This site on a bacterial archease domain-containing protein poses a mixed chemical problem. Small hydrophobic patches lie among acidic and basic side chains, so an antibody Fv has to cover the greasy parts without burying charges that have no partner.

The target sequence: MSFYESIDDITADAGIRVRGSSVEEVICKAILATFNEITNIEVIEPEEEYILEVRSSLPYSLADIINEALVLHESKGFVAKECHVLELKEHLLRVKLKGGRFDPAKNESRLVIKAATYHRLRLEKEDGSYVAEVIFDI

The starting Fv: VH: QVQLVQSGAEVKKPGASVKVSCKASGYTFTRFTMHWVRQAPGQGLEWMGRINPKVGTTKYAPRLQDRVTMTRDTSTSTVYMELSSLRSEDTAVYYCARDRVLGFDYWGQGTTVTVSS VL: DVVMTQSPLSLPVTLGQPASISCKSSQSLQQSSGDNQLNWFQQRPGQSPRRLIYWASNRSSGVPDRFSGSGSGTDFTLKISRVEAEDVGVYYCMQSWRYPFTFGQGTRLEIK

All structures and binding effects here are computed, so treat them as plausible estimates rather than measurements. Numbering is sequential along each chain; binder residues are marked VH or VL, and the rest belong to the target. Each step is compared with the parent sequence, meaning the best design so far.

## Step 1: VL 60 and 96

The interface after VL S60->P and VL S96->T is predicted to be far less stable, so neither is kept. VL S60 only grazes target E90, while the backbone of VL S96 in CDR-L3 hydrogen-bonds to K125. The variant has no reliable pose, leaving loop strain from proline or crowding from threonine as guesses.

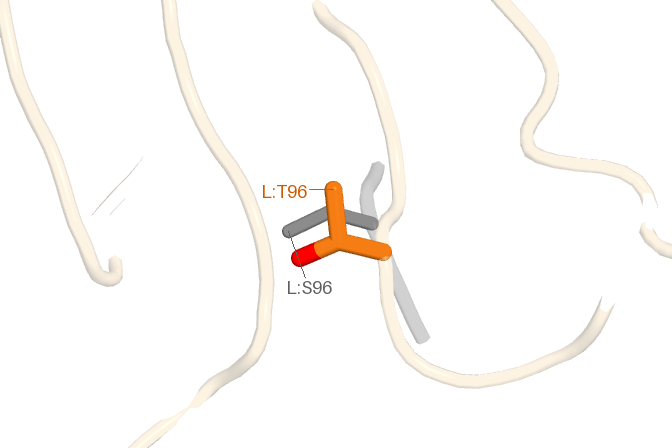
VL S96->T, with the old side chain gray and the new one orange; target residues, blue in other close-ups, are too distant to draw. Each close-up shows one of several predicted models, with close polar atoms joined by dashes; the description keeps to bonds found in a majority of the models.

## Step 2: VH 32 and VL 101

Computationally, the binder carrying VH F32->L and VL F101->R compares very unfavorably with the parent sequence, which stays. VH F32 rests on target P59 and Y60, and VL F101 on K125. The new geometry is uncertain, but leucine offers less flat surface, and arginine may repel that lysine.

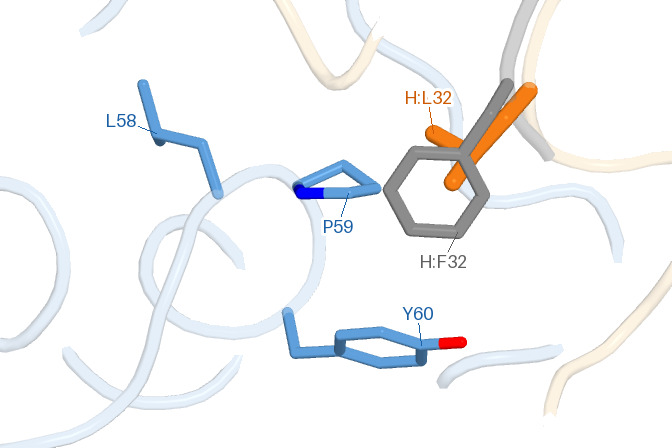
VH F32->L with target L58, P59 and Y60.

## Step 3: VL 31 and 101

Predicted binding strength with VL Q31->L and VL F101->Y is far lower, and both are dropped. VL Q31 lies against target S22 and hydrogen-bonds to Y130, a bond leucine's side chain cannot make. Tyrosine adds a hydroxyl that may not fit beside K125, though the variant cannot be placed well enough to check.

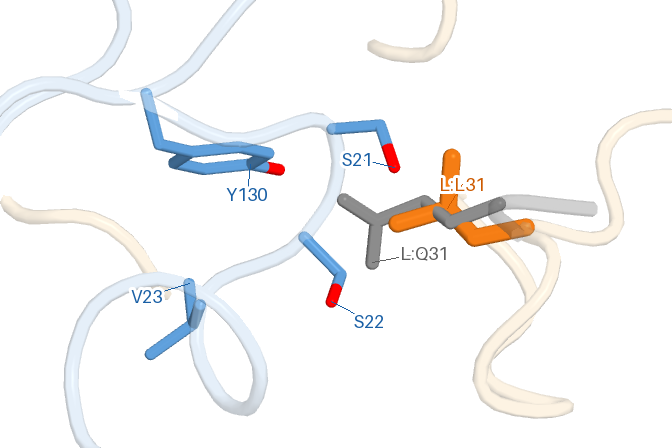
VL Q31->L with target S21, S22, V23 and Y130.

## Step 4: VL 97 and 98

Engineered into the parent sequence, VL W97->D and VL R98->F roughly preserve modelled binding and are not carried forward. VL 97 trades packing on target G128 for a backbone hydrogen bond to K125, while VL F98 finds no lasting partner. Neighboring CDR-L3 backbone bonds disappear, but VH K59 gains a salt bridge to D127, so gains and losses may cancel.

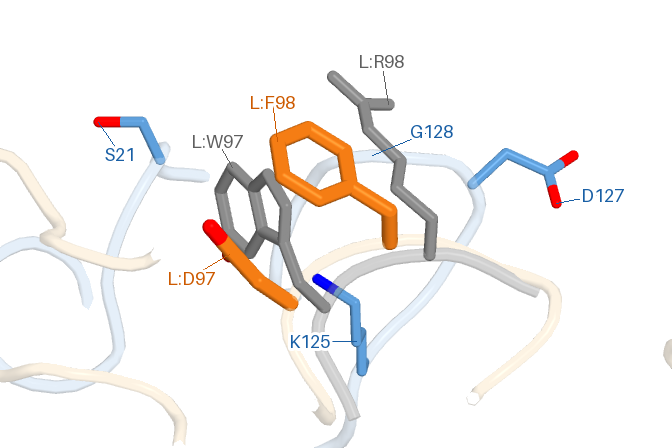
VL W97->D and VL R98->F with target K125, D127 and G128.

## Step 5: VL 32 and 54

Here's what VL S32->N and VL Y54->F do: they sharply lower predicted affinity, so the parent sequence stands. VL S32 hydrogen-bonds to target S21, and framework residue VL Y54 to the backbone of E90. No trustworthy complex emerges, but the larger asparagine or the missing tyrosine hydroxyl could break those bonds.

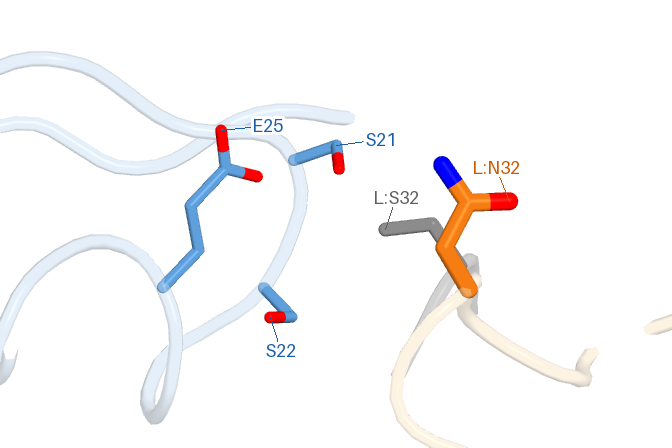
VL S32->N with target S21, S22 and E25.

## Step 6: VL 33 and 35

The variant with VL S33->A and VL D35->Q is expected to bind much less tightly and is set aside. Both positions face target E24: the serine hydrogen-bonds to it, while the aspartate brings a like charge close. Losing the bond may outweigh any relief from repulsion, although the variant's placement is unresolved.

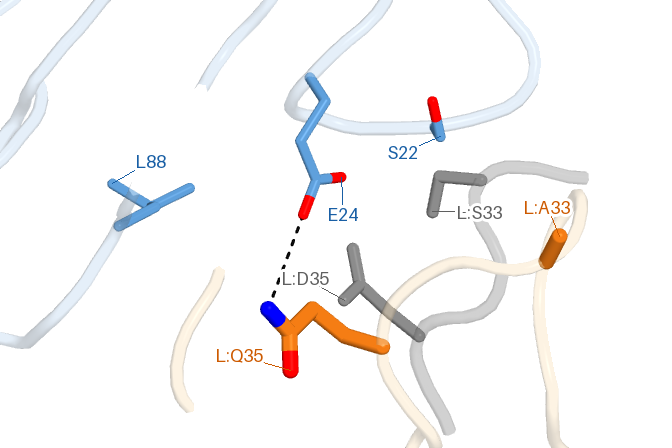
VL S33->A and VL D35->Q with target S22, E24 and L88.

## Step 7: VH 31, 54 and 55

With VH R31->I, VH K54->F and VH V55->Y, the modelled interface is more stable, and all three enter the parent sequence. In CDR-H1, isoleucine gives up arginine's contacts with target Y118, keeps Y60, and adds P59 and L121, a hydrophobic patch suited to an aliphatic side chain.

In CDR-H2, phenylalanine lies against R120, which the like-charged lysine scarcely reaches. Where valine has no steady partner, tyrosine contacts R122 and hydrogen-bonds to E133. VH R50 also gains a salt bridge to E124. Aromatic rings plausibly suit these arginines, but no single substitution can take the credit.

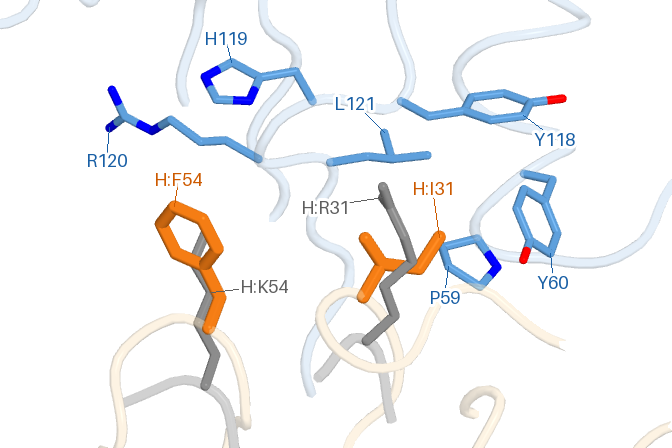
VH R31->I and VH K54->F with target P59, Y60, Y118, R120 and L121.

## Step 8: VH 33, 55 and 102

In the calculation, VH T33->N, VH Y55->D and VH L102->N together give far poorer binding and are discarded. The threonine and leucine make only marginal contact, whereas VH Y55 engages target R122 and E133. Aspartate removes that ring and could repel E133, but without a dependable pose the cause stays open.

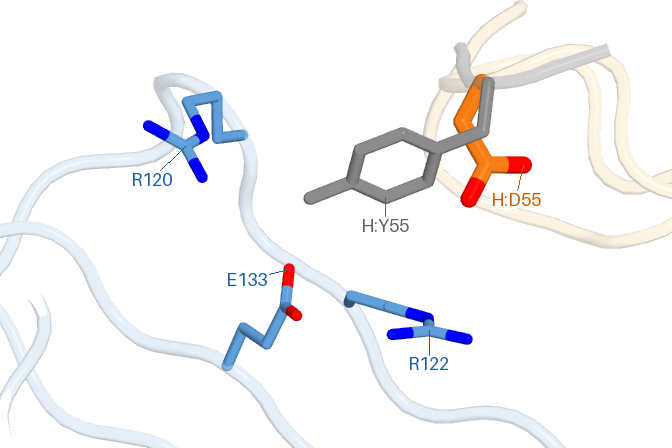
VH Y55->D, laid onto the earlier design's pose, with target R120, R122 and E133.

## Step 9: VH 31 and VL 96

Computed binding strength with VH I31->V and VL S96->D is far higher, making this the parent sequence. Valine covers the same target residues as isoleucine: P59, Y60 and L121. VL D96 replaces a backbone hydrogen bond to K125 with a salt bridge, while VH D99 forms another and the VH V101 backbone also bonds to that lysine. Surrounding its positive charge seems the likeliest explanation, although the valine's contribution is not isolated.

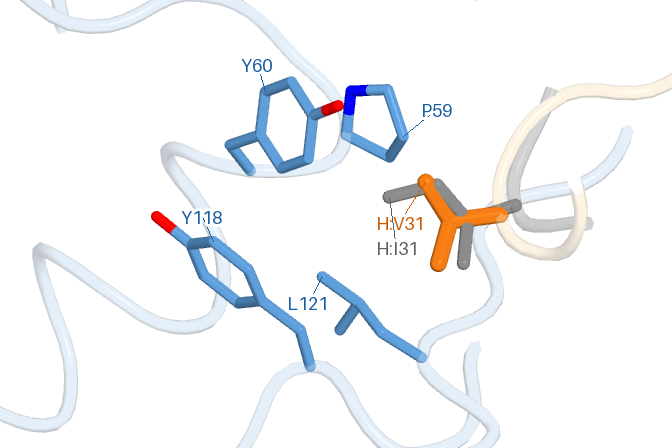
VH I31->V with target P59, Y60, Y118 and L121.

## Step 10: VL 98 and 99

Introducing VL R98->N and VL Y99->D greatly loosens predicted binding, so neither stays. VL R98 rests on target D127 and G128, and VL Y99 runs along K125, E126 and D127, adding hydrogen bonds. The variant settles into no convincing arrangement; plausibly, aspartate sacrifices ring packing and repels this acidic loop.

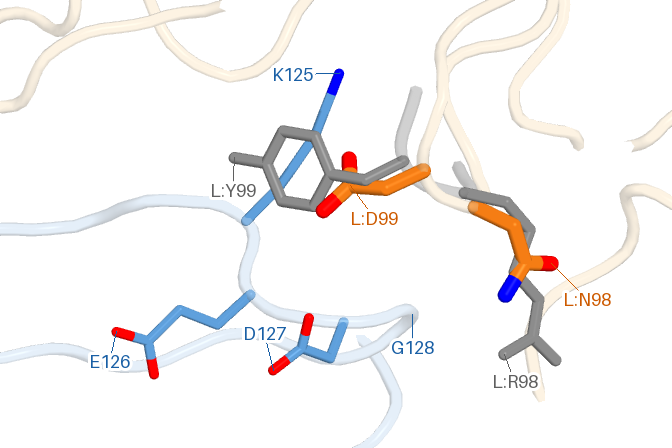
VL R98->N and VL Y99->D with target K125, E126, D127 and G128.

## Step 11: VH 100 and VL 55

As for VH R100->K and VL W55->V, they leave expected affinity about unchanged, and the parent sequence is retained. Lysine keeps arginine's hydrogen bond to target S57 and adds a salt bridge to E90. Valine loses tryptophan's packing on V23, E24 and L88, though VH L102 now reaches L88. These changes may offset each other.

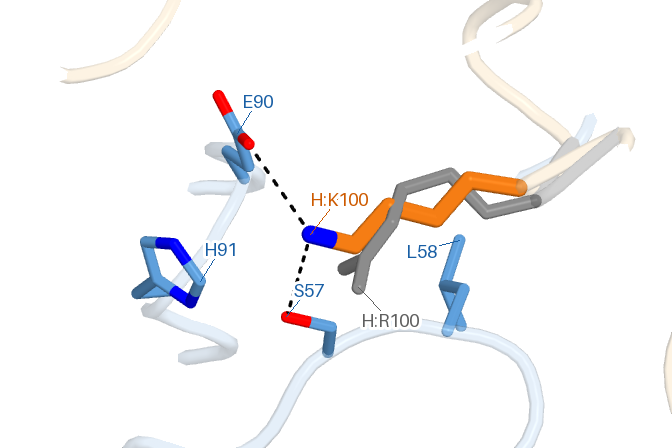
VH R100->K with target S57, L58, E90 and H91.

## Step 12: VL 33 and 54

The variant with VL S33->Y and VL Y54->H should, by prediction, bind far less tightly and is not kept. VL Y33 exchanges serine's hydrogen bond to target E24 for packing and a bond to the V85 backbone. Histidine hardly reaches E90, losing tyrosine's bond to its backbone. Across the interface, CDR-H1 loses contacts with Y60 and L121, suggesting that the Fv shifts.

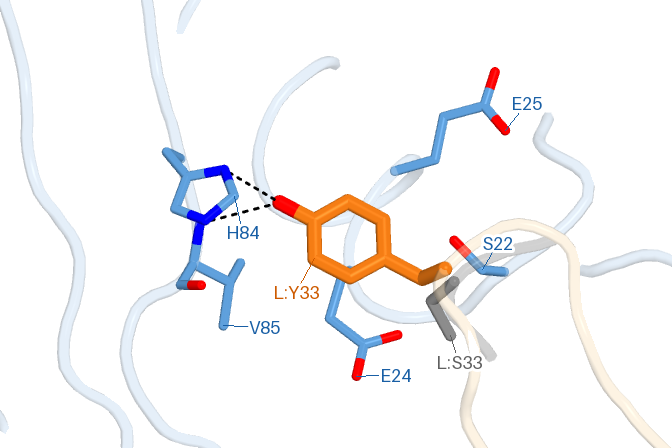
VL S33->Y with target S22, E24, H84 and V85.

## Step 13: VH 32 and 101

After VH F32->V and VH V101->A, the computed interface is less stable, and both are dropped. VH V32 only brushes target P59, where phenylalanine covers P59 and Y60. Alanine keeps L123 but loses L58 and the backbone bond to K125. The smaller side chains probably leave hydrophobic surface underfilled.

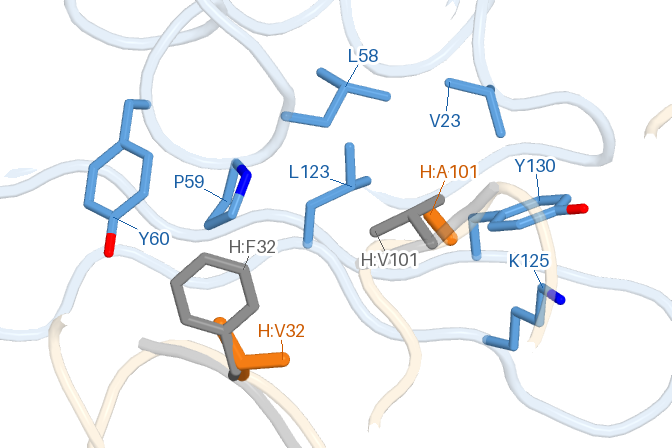
VH F32->V and VH V101->A with target L58, P59, Y60, L123 and K125.

## Step 14: VH 100 and VL 31

Computationally, the binder carrying VH R100->N and VL Q31->D compares favorably with the parent sequence and replaces it. Asparagine gives up the hydrogen bond to target S57. Aspartate stays against S22 but loses a bond to the V23 backbone and sits near the like charge of E24.

Elsewhere, VH T33 gains a hydrogen bond to E124, VL S33 gains one to S22, and VH V101 regains Y130, while VH D99 loses its salt bridge to K125. These mixed changes do not clearly explain the improvement.

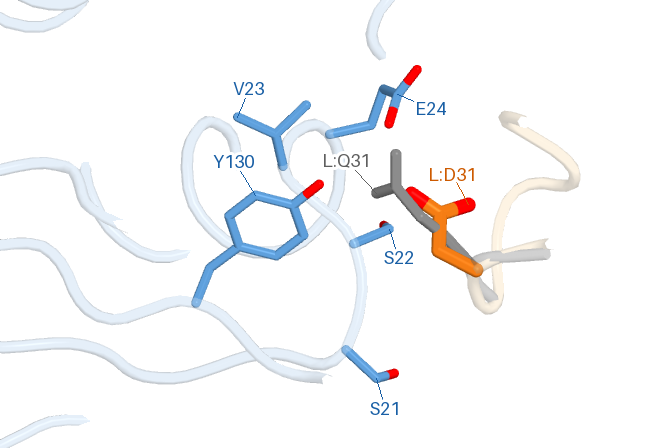
VL Q31->D with target S22, V23, E24 and Y130.

## Step 15: VH 101 and VL 99

Modelled binding strength with VH V101->L and VL Y99->W seems level with the parent sequence, which stays. Leucine keeps target L58, L123 and Y130 and adds V23 and E124. Tryptophan still covers E126 and D127 but loses tyrosine's bond to the K125 backbone. The extra bulk brings no evident net benefit.

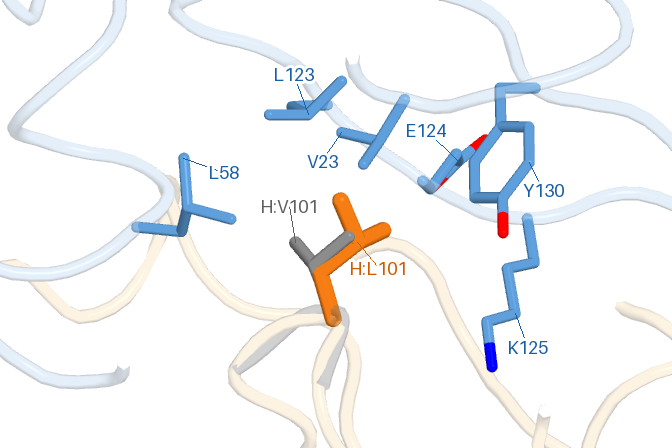
VH V101->L with target V23, L58, L123, E124 and Y130.

## Step 16: VH 33 and 54

Built into the parent sequence, VH T33->R and VH F54->W keep predicted binding about the same and are not adopted. Arginine turns a hydrogen bond to target E124 into a salt bridge, and tryptophan covers H119 and R120 as phenylalanine does. Since VH R50 already pairs with E124, another positive charge may add little.

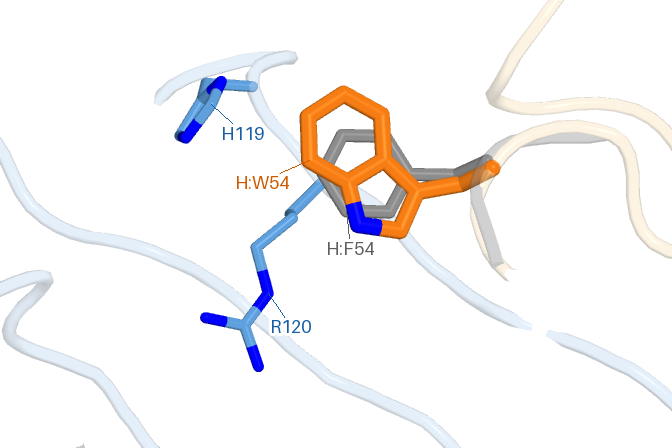
VH F54->W with target H119 and R120.

## What the target wants

The best design overall comes from step 14 and is predicted to bind far better than the start. It carries VH R31->V, VH K54->F, VH V55->Y, VH R100->N, VL Q31->D and VL S96->D.

Its sequence: VH: QVQLVQSGAEVKKPGASVKVSCKASGYTFTVFTMHWVRQAPGQGLEWMGRINPFYGTTKYAPRLQDRVTMTRDTSTSTVYMELSSLRSEDTAVYYCARDNVLGFDYWGQGTTVTVSS VL: DVVMTQSPLSLPVTLGQPASISCKSSQSLQDSSGDNQLNWFQQRPGQSPRRLIYWASNRSSGVPDRFSGSGSGTDFTLKISRVEAEDVGVYYCMQDWRYPFTFGQGTRLEIK

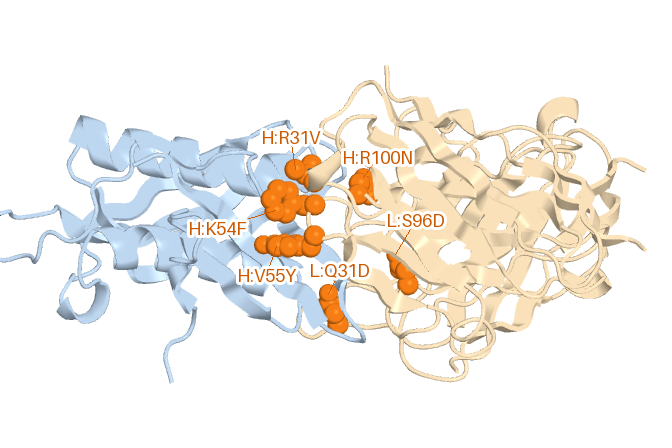
The final complex, with the target pale blue, the binder pale orange and side chains that differ from the start as orange spheres.

Because substitutions come in groups, preferences at single positions are inferences. The predictions favor hydrophobic cover from VH: an aliphatic residue at VH 31 and phenylalanine at VH 32 over target P59 and Y60, valine or leucine at VH 101 against L58 and L123, and aromatics at VH 54 and 55 along H119, R120 and E133.

From VL, they favor aspartate at VL 96 to pair with K125, an aromatic at VL 99 over E126 and D127, tyrosine at VL 54 to bond with the E90 backbone, and small hydrogen-bonding serines at VL 32 and 33 beside S21 and S22.

They argue against shrinking VH F32, replacing VL Y54, VL F101 or those serines, and putting aspartate at VH 55 or VL 99, where a ring lies against the target's acidic side chains.